The binder covers a mixed surface on its target, a DUF669 domain-containing protein from Bacillota. A hydrophobic patch, formed by strands, loops and a helix, lies among many lysines and arginines and a few acidic residues. The binder is a helical miniprotein of 78 residues.

Target sequence: MDNRGIDNGHELDWDGVIESDGEFIILPPDDYDFVVKGVSRSRFNGSEKMAACNQVTVDIAIDYNGQEVIIKHKLFLHSKVEGLLSAFFRGIGQKKKGEKLRMNWQLVPGSTGRCKIGTRTYNGNEYNDIKKFYPKDEMPVTQATPSYNPGQF

Starting binder sequence: DEDEELYDKFDELIDEKGFLNENLLKKYVYESYDFARKLLDYYYYSKLEINKEYAEKLFDYYENLIDSYYDEYLKEQQ

Every structure and outcome here reflects a computational model's view of the interface, and none is a laboratory measurement. Each variant is made from, and compared with, the parent sequence, meaning the best design so far.

The first variant combines E49N and N51D, and predicted affinity increases greatly. Binder Glu49, in helix 3, forms a salt bridge with target Arg120 but also sits near the negative charge of target Asp129. Asn49 gives up the bridge, keeps the hydrogen bond to the target's Lys74 backbone and adds contact with its His73. In the adjoining loop, binder Asp51 still rests against target Tyr122, without the former hydrogen bond. A short, neutral amide at position 49 may relieve repulsion, although neither swap is tested alone. Both enter the parent sequence.

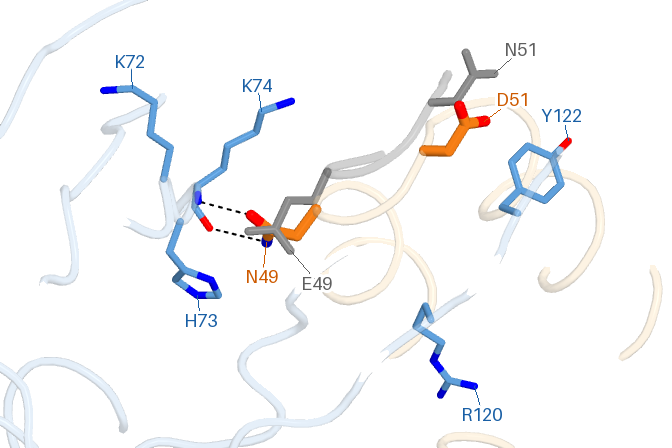
E49N and N51D, with old side chains in gray, new ones in orange, and target residues including His73, Lys74, Arg120 and Tyr122 in blue. Here and below, any dashes link polar atoms that lie close in one sampled model; the text goes by what most predictions agree on, which may be fewer bonds.

With K9N and D41M, predicted affinity decreases sharply. Binder position 9 has no consistent contact with the target before or after. Binder Asp41, in helix 3, lies against target Met50, whereas the longer methionine only grazes that region. Poorer fit there, or asparagine's weak helix preference at position 9, could be responsible.

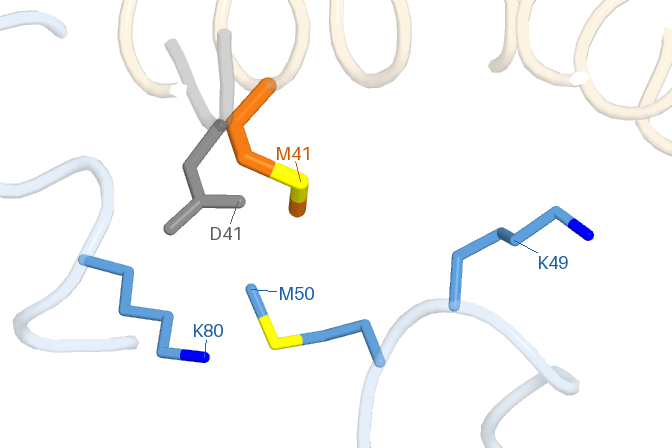
D41M beside target Lys49, Met50 and Lys80.

The swap Y44E is predicted to be very harmful. Binder Tyr44, in helix 3, hydrogen-bonds to target Ser47 and lies against target Lys49 and Met50. With glutamate, the binder cannot be placed reliably, so its new contacts are unknown. A carboxylate is presumably a poor substitute for a ring covering nonpolar atoms.

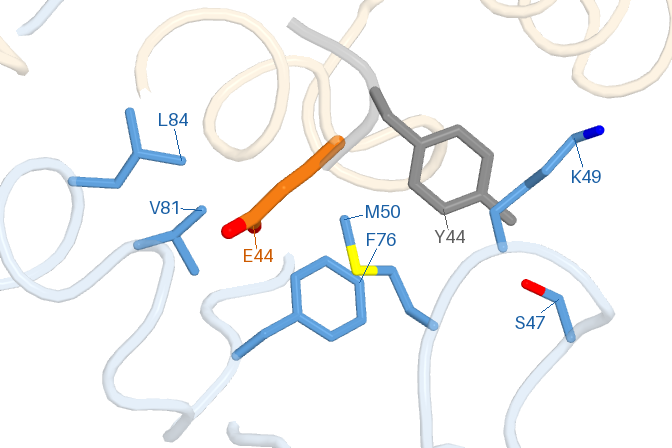
Y44E laid onto the parent's pose, near target Ser47, Lys49 and Met50.

At the same position, Y44F is predicted to be harmless. Phenylalanine cannot bond to target Ser47, but it still covers target Lys49 and Met50. Together with the glutamate result, this suggests that the ring matters and the hydroxyl is dispensable. With nothing gained, the parent sequence keeps tyrosine.

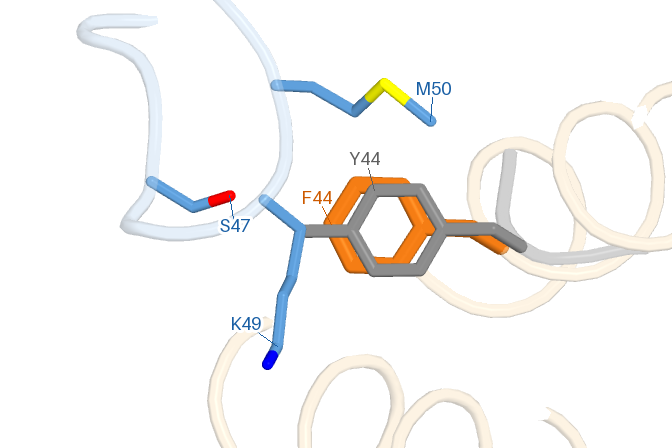
Y44F with target Ser47, Lys49 and Met50.

The D60P variant underperforms badly in silico. Binder Asp60 pairs with target Lys49, while proline makes no lasting contact. Proline also lacks the backbone NH that helical hydrogen bonding needs, so the cost may combine a lost salt bridge with a disturbed helix 4.

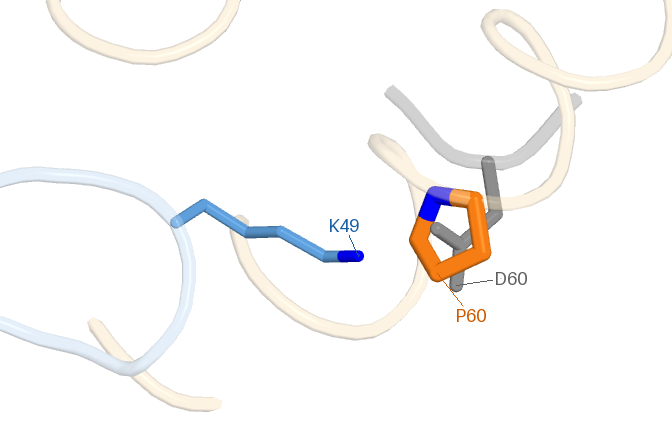
D60P and target Lys49.

Pairing E4W with E12V decreases predicted affinity. Binder Glu4, in helix 1, forms a salt bridge with target Lys95 and hydrogen bonds to target Ser86 and the Gly98 backbone. Tryptophan instead spreads over target Ala87, Arg90, Lys97 and Pro135 and bonds to Glu138. Binder position 12 stays out of contact. These basic surroundings may prefer an acid to a large ring, though valine could also weaken the helix.

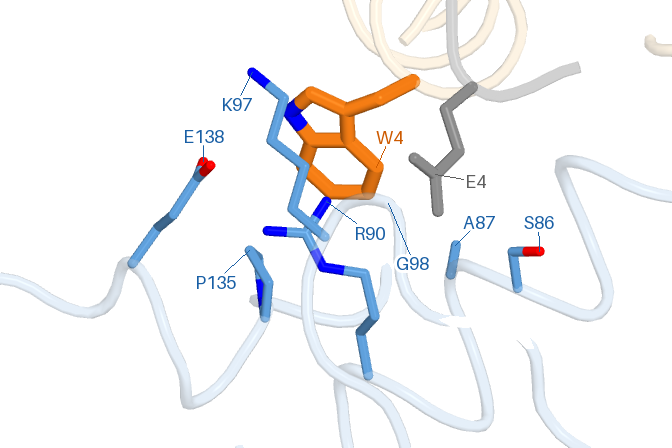
E4W among target Ser86, Ala87, Arg90, Lys97, Pro135 and Glu138.

A variant with N49Q and D51S underperforms the parent sequence in silico. Binder Gln49 retains the bond to the target's Lys74 backbone and gains a backbone bond to target Arg120, but loses touch with target His73. Binder Ser51 still meets target Tyr122. The longer amide may fit less well, or the lost negative charge at position 51 may matter.

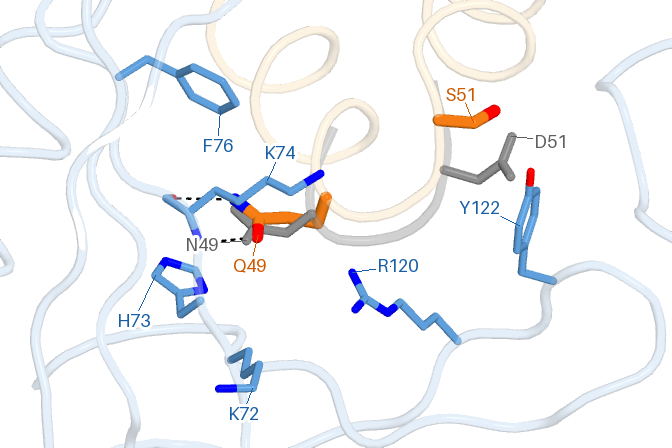
N49Q and D51S near target His73, Lys74, Arg120 and Tyr122.

Together, K9M and K57R are predicted to be very harmful. Binder position 9 remains off the interface, and position 57, in helix 4, only brushes target Tyr122 with either side chain. These contacts do not explain the drop. Both variants that remove binder Lys9 fare badly, hinting at an indirect role, but each carries another swap.

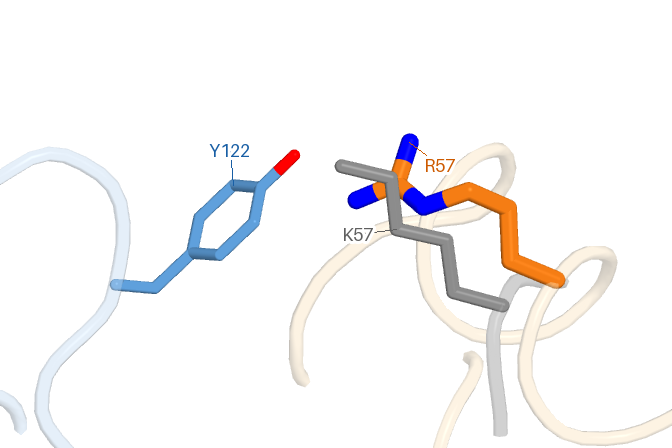
K57R beside target Tyr122.

With Y45F and K52Q, predicted affinity increases. Binder Tyr45, in helix 3, sits in the hydrophobic patch of target Met50, Phe76 and Val81. Phenylalanine keeps these contacts and also reaches target His78. In helix 4, binder Gln52 bonds to the target's Gly46 backbone just as lysine does. Burying a hydroxyl without a partner is costly, so removing it plausibly suits this patch, though K52Q may contribute. Both swaps are carried forward.

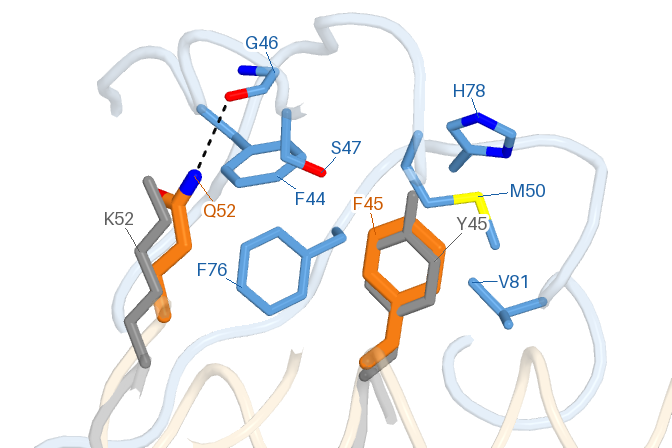
Y45F and K52Q with target Gly46, Met50, Phe76, His78 and Val81.

The K47A variant outperforms its parent in silico. Binder Lys47, in helix 3, has no persistent target contact, and alanine only skims target Arg120, so direct contacts explain little. Alanine may stabilize the helix, and shedding a positive charge may help against this basic surface. The variant becomes the parent sequence.

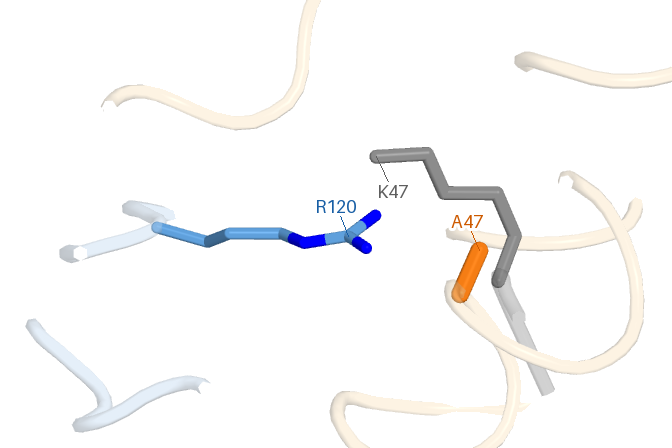
K47A near target Arg120.

After I14E, predicted affinity is essentially unchanged. Binder Ile14, in a loop, makes only glancing contact with target Arg120 and Lys131. Glutamate forms salt bridges with both, but approaches target Asp129, and binder Asp15 loses its backbone bond to that lysine. Gains and costs appear to cancel, and the swap is not kept.

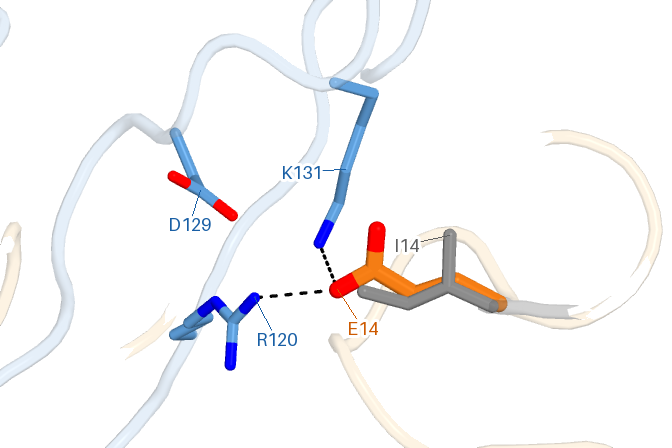
I14E with target Arg120, Asp129 and Lys131.

The swap D3S is predicted to be harmless. Binder Asp3, at the start of helix 1, touches target Gly83 and lies near the like-charged target Glu82. Serine removes that repulsion but hardly reaches either residue. The parent sequence stays as it is.

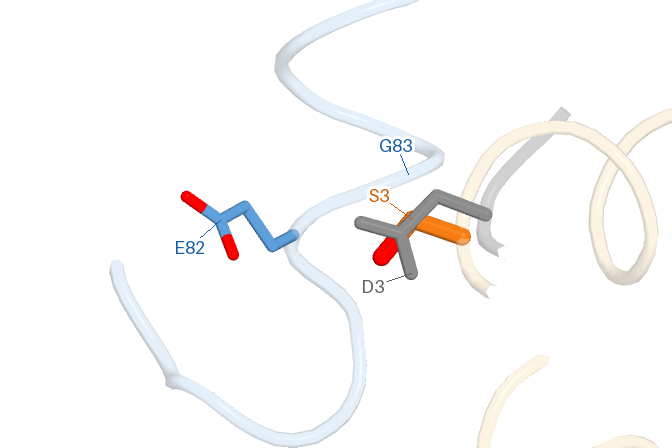
D3S beside target Glu82 and Gly83.

Combining I14E with I50A matches the parent sequence in silico. Binder Glu14 again bridges to target Arg120 and Lys131. At the end of helix 3, binder Ala50 touches target Arg120 and Tyr127, as isoleucine does. Since I14E alone is neutral, the bulk of isoleucine at position 50 seems unnecessary. Neither swap is retained.

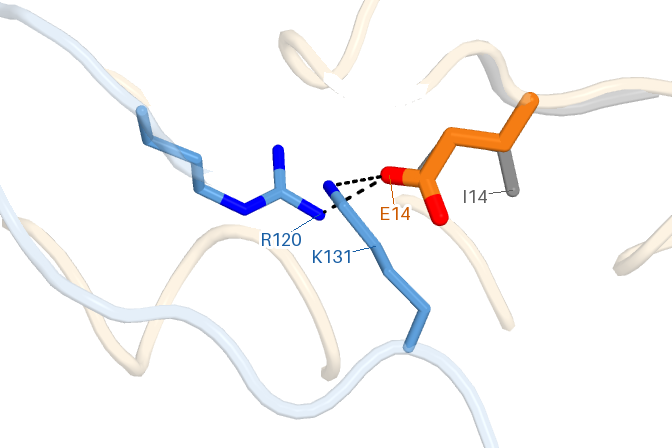
I14E near target Arg120 and Lys131.

Predicted affinity holds steady with D3G. Glycine removes the charge near target Glu82 and keeps only a faint contact with target Gly83. Like the serine result, this suggests that binder position 3 contributes little overall, and aspartate stays.

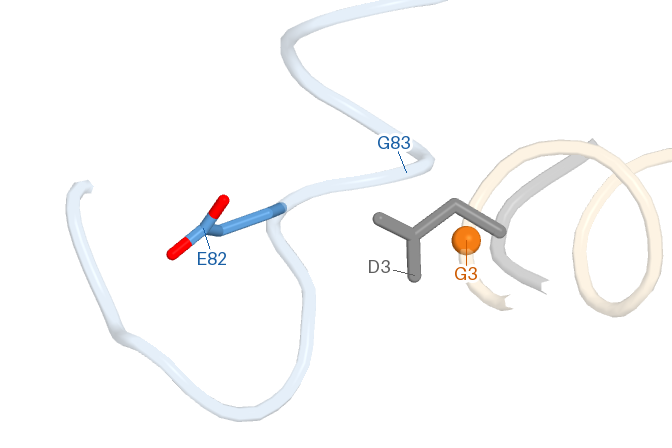
D3G with target Glu82 and Gly83.

The D11V variant performs about as well as its parent in silico. Binder Asp11, in helix 1, forms salt bridges with target Lys116 and Lys132, while valine merely leans on the latter. Surface salt bridges often yield little because water competes for both charges, which may apply here. The swap is not adopted.

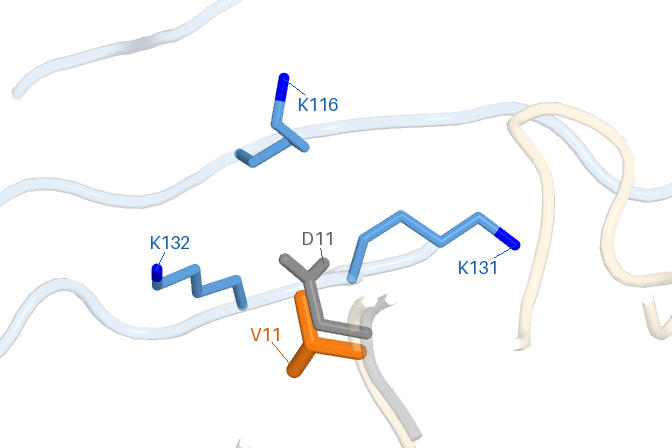
D11V near target Lys116, Lys131 and Lys132.

Introducing I50D decreases predicted affinity. Aspartate gains a salt bridge with target Arg120 and trades contact with target Tyr127 for Tyr122. Elsewhere, binder Glu16 loses its contacts with target Pro29 and Thr119. Since alanine is tolerated at position 50, the likely problem is the charge, whose removal from water may cost more than the bridge repays.

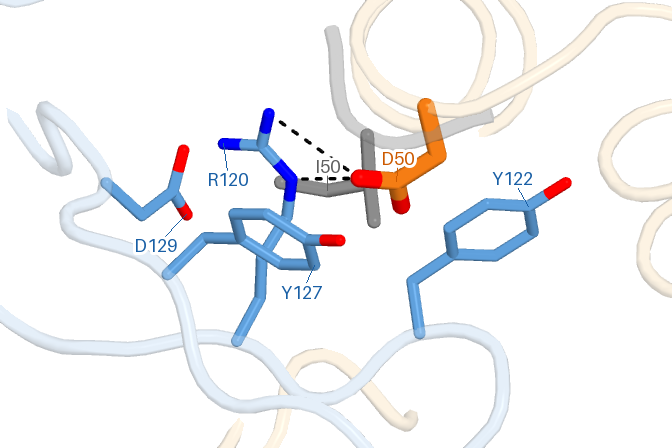
I50D among target Arg120, Tyr122, Tyr127 and Asp129.

The pair D41T and E56D is predicted to be harmless. Binder Thr41 loses the salt bridge to target Lys80 but stays against it and target Met50. In helix 4, binder Asp56 contacts target Lys49 as glutamate does. Position 41 therefore appears not to need a charge. The parent sequence is unchanged.

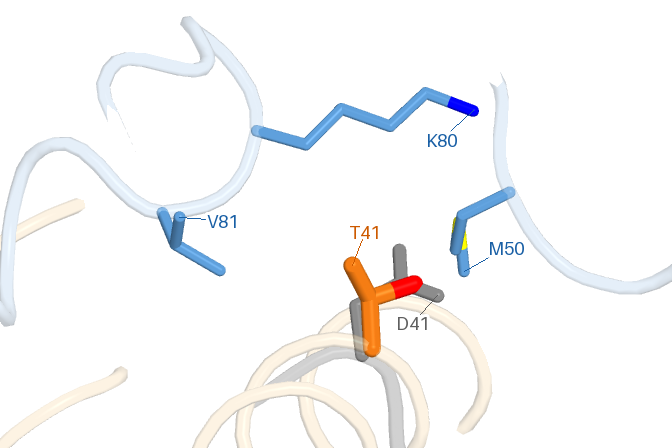
D41T beside target Met50, Lys80 and Val81.

With E16D, predicted affinity stays level. This binder loop residue keeps its contact with target Pro29 and its hydrogen bond to target Thr119, which joins two backbones and so needs no particular side chain. A new salt bridge to target Lys131 brings no evident benefit, and glutamate remains.

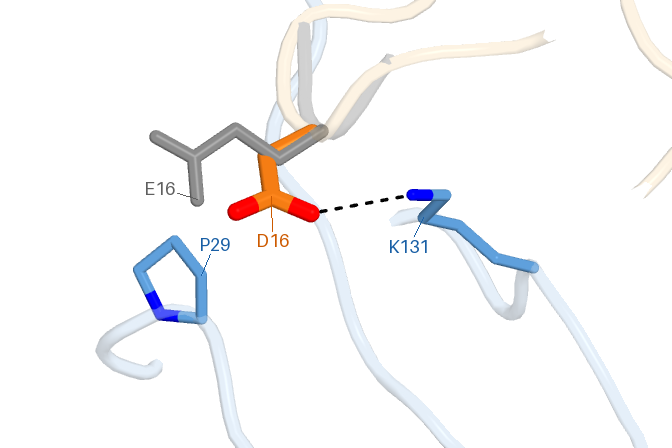
E16D with target Pro29 and Lys131.

The variant carrying F45Y and I50E underperforms by a wide margin in silico. Restoring the hydroxyl at binder position 45 costs contacts with target Phe44 and His78. Binder Glu50 bridges to target Arg120, but leaves target Tyr127 and comes near the negative charge of target Asp129. Both changes echo earlier results, though their shares of the loss cannot be separated.

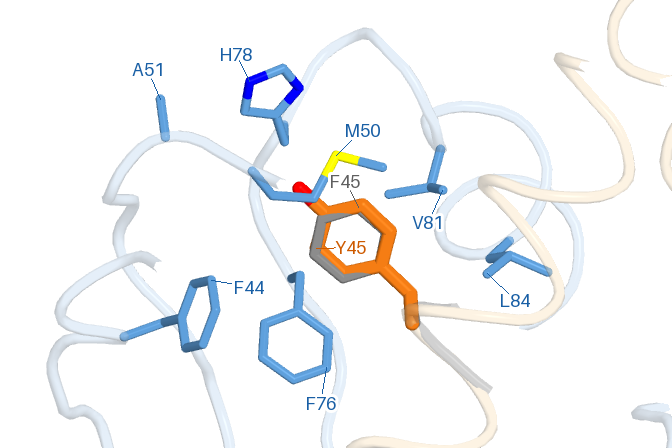
F45Y among target Phe44, Met50, Phe76, His78 and Val81.

The best design overall carries Y45F, K47A, E49N, N51D and K52Q. It far outperforms the starting binder in silico, and its interface is predicted with confidence.

Final binder sequence: DEDEELYDKFDELIDEKGFLNENLLKKYVYESYDFARKLLDYYYFSALNIDQEYAEKLFDYYENLIDSYYDEYLKEQQ

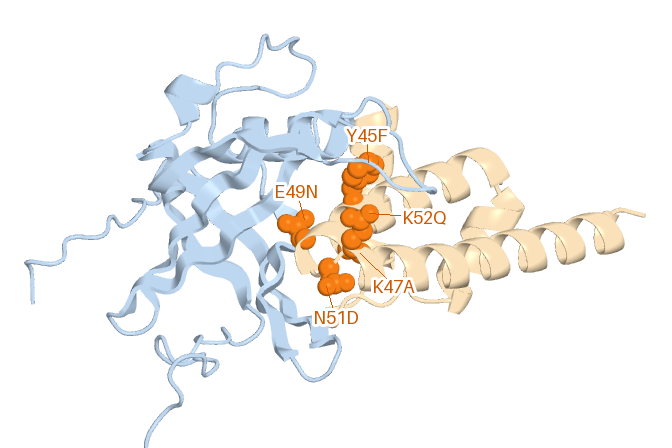
The whole final complex, with the target in pale blue, the binder in pale orange and side chains that differ from the start as orange spheres.

The predictions favor a binder whose helix 3 covers the target's hydrophobic patch. Binder Phe45 lies against target Phe44, Met50, Phe76, His78 and Val81, flanked by binder Tyr42 and Leu48, neither of which is varied here. Binder position 44 favors an aromatic ring, tyrosine or phenylalanine, over target Lys49 and Met50. Alanine is preferred to lysine at position 47, and position 50 accepts a nonpolar side chain, large or small. Phenylalanine at 45 and a short, neutral asparagine at 49, bonded to the target's Lys74 backbone, are also favored, although that evidence comes from paired swaps.

Around this core, the predictions support keeping the acids at binder positions 4 and 60, which face basic target residues, and, more tentatively, binder Lys9. Binder positions 3, 11, 14 and 16 tolerate the swaps tried. The changes to avoid are an acid at position 44 or 50, proline within helix 4, and trading nonpolar contact for a salt bridge, especially where target Asp129 lies close to Arg120.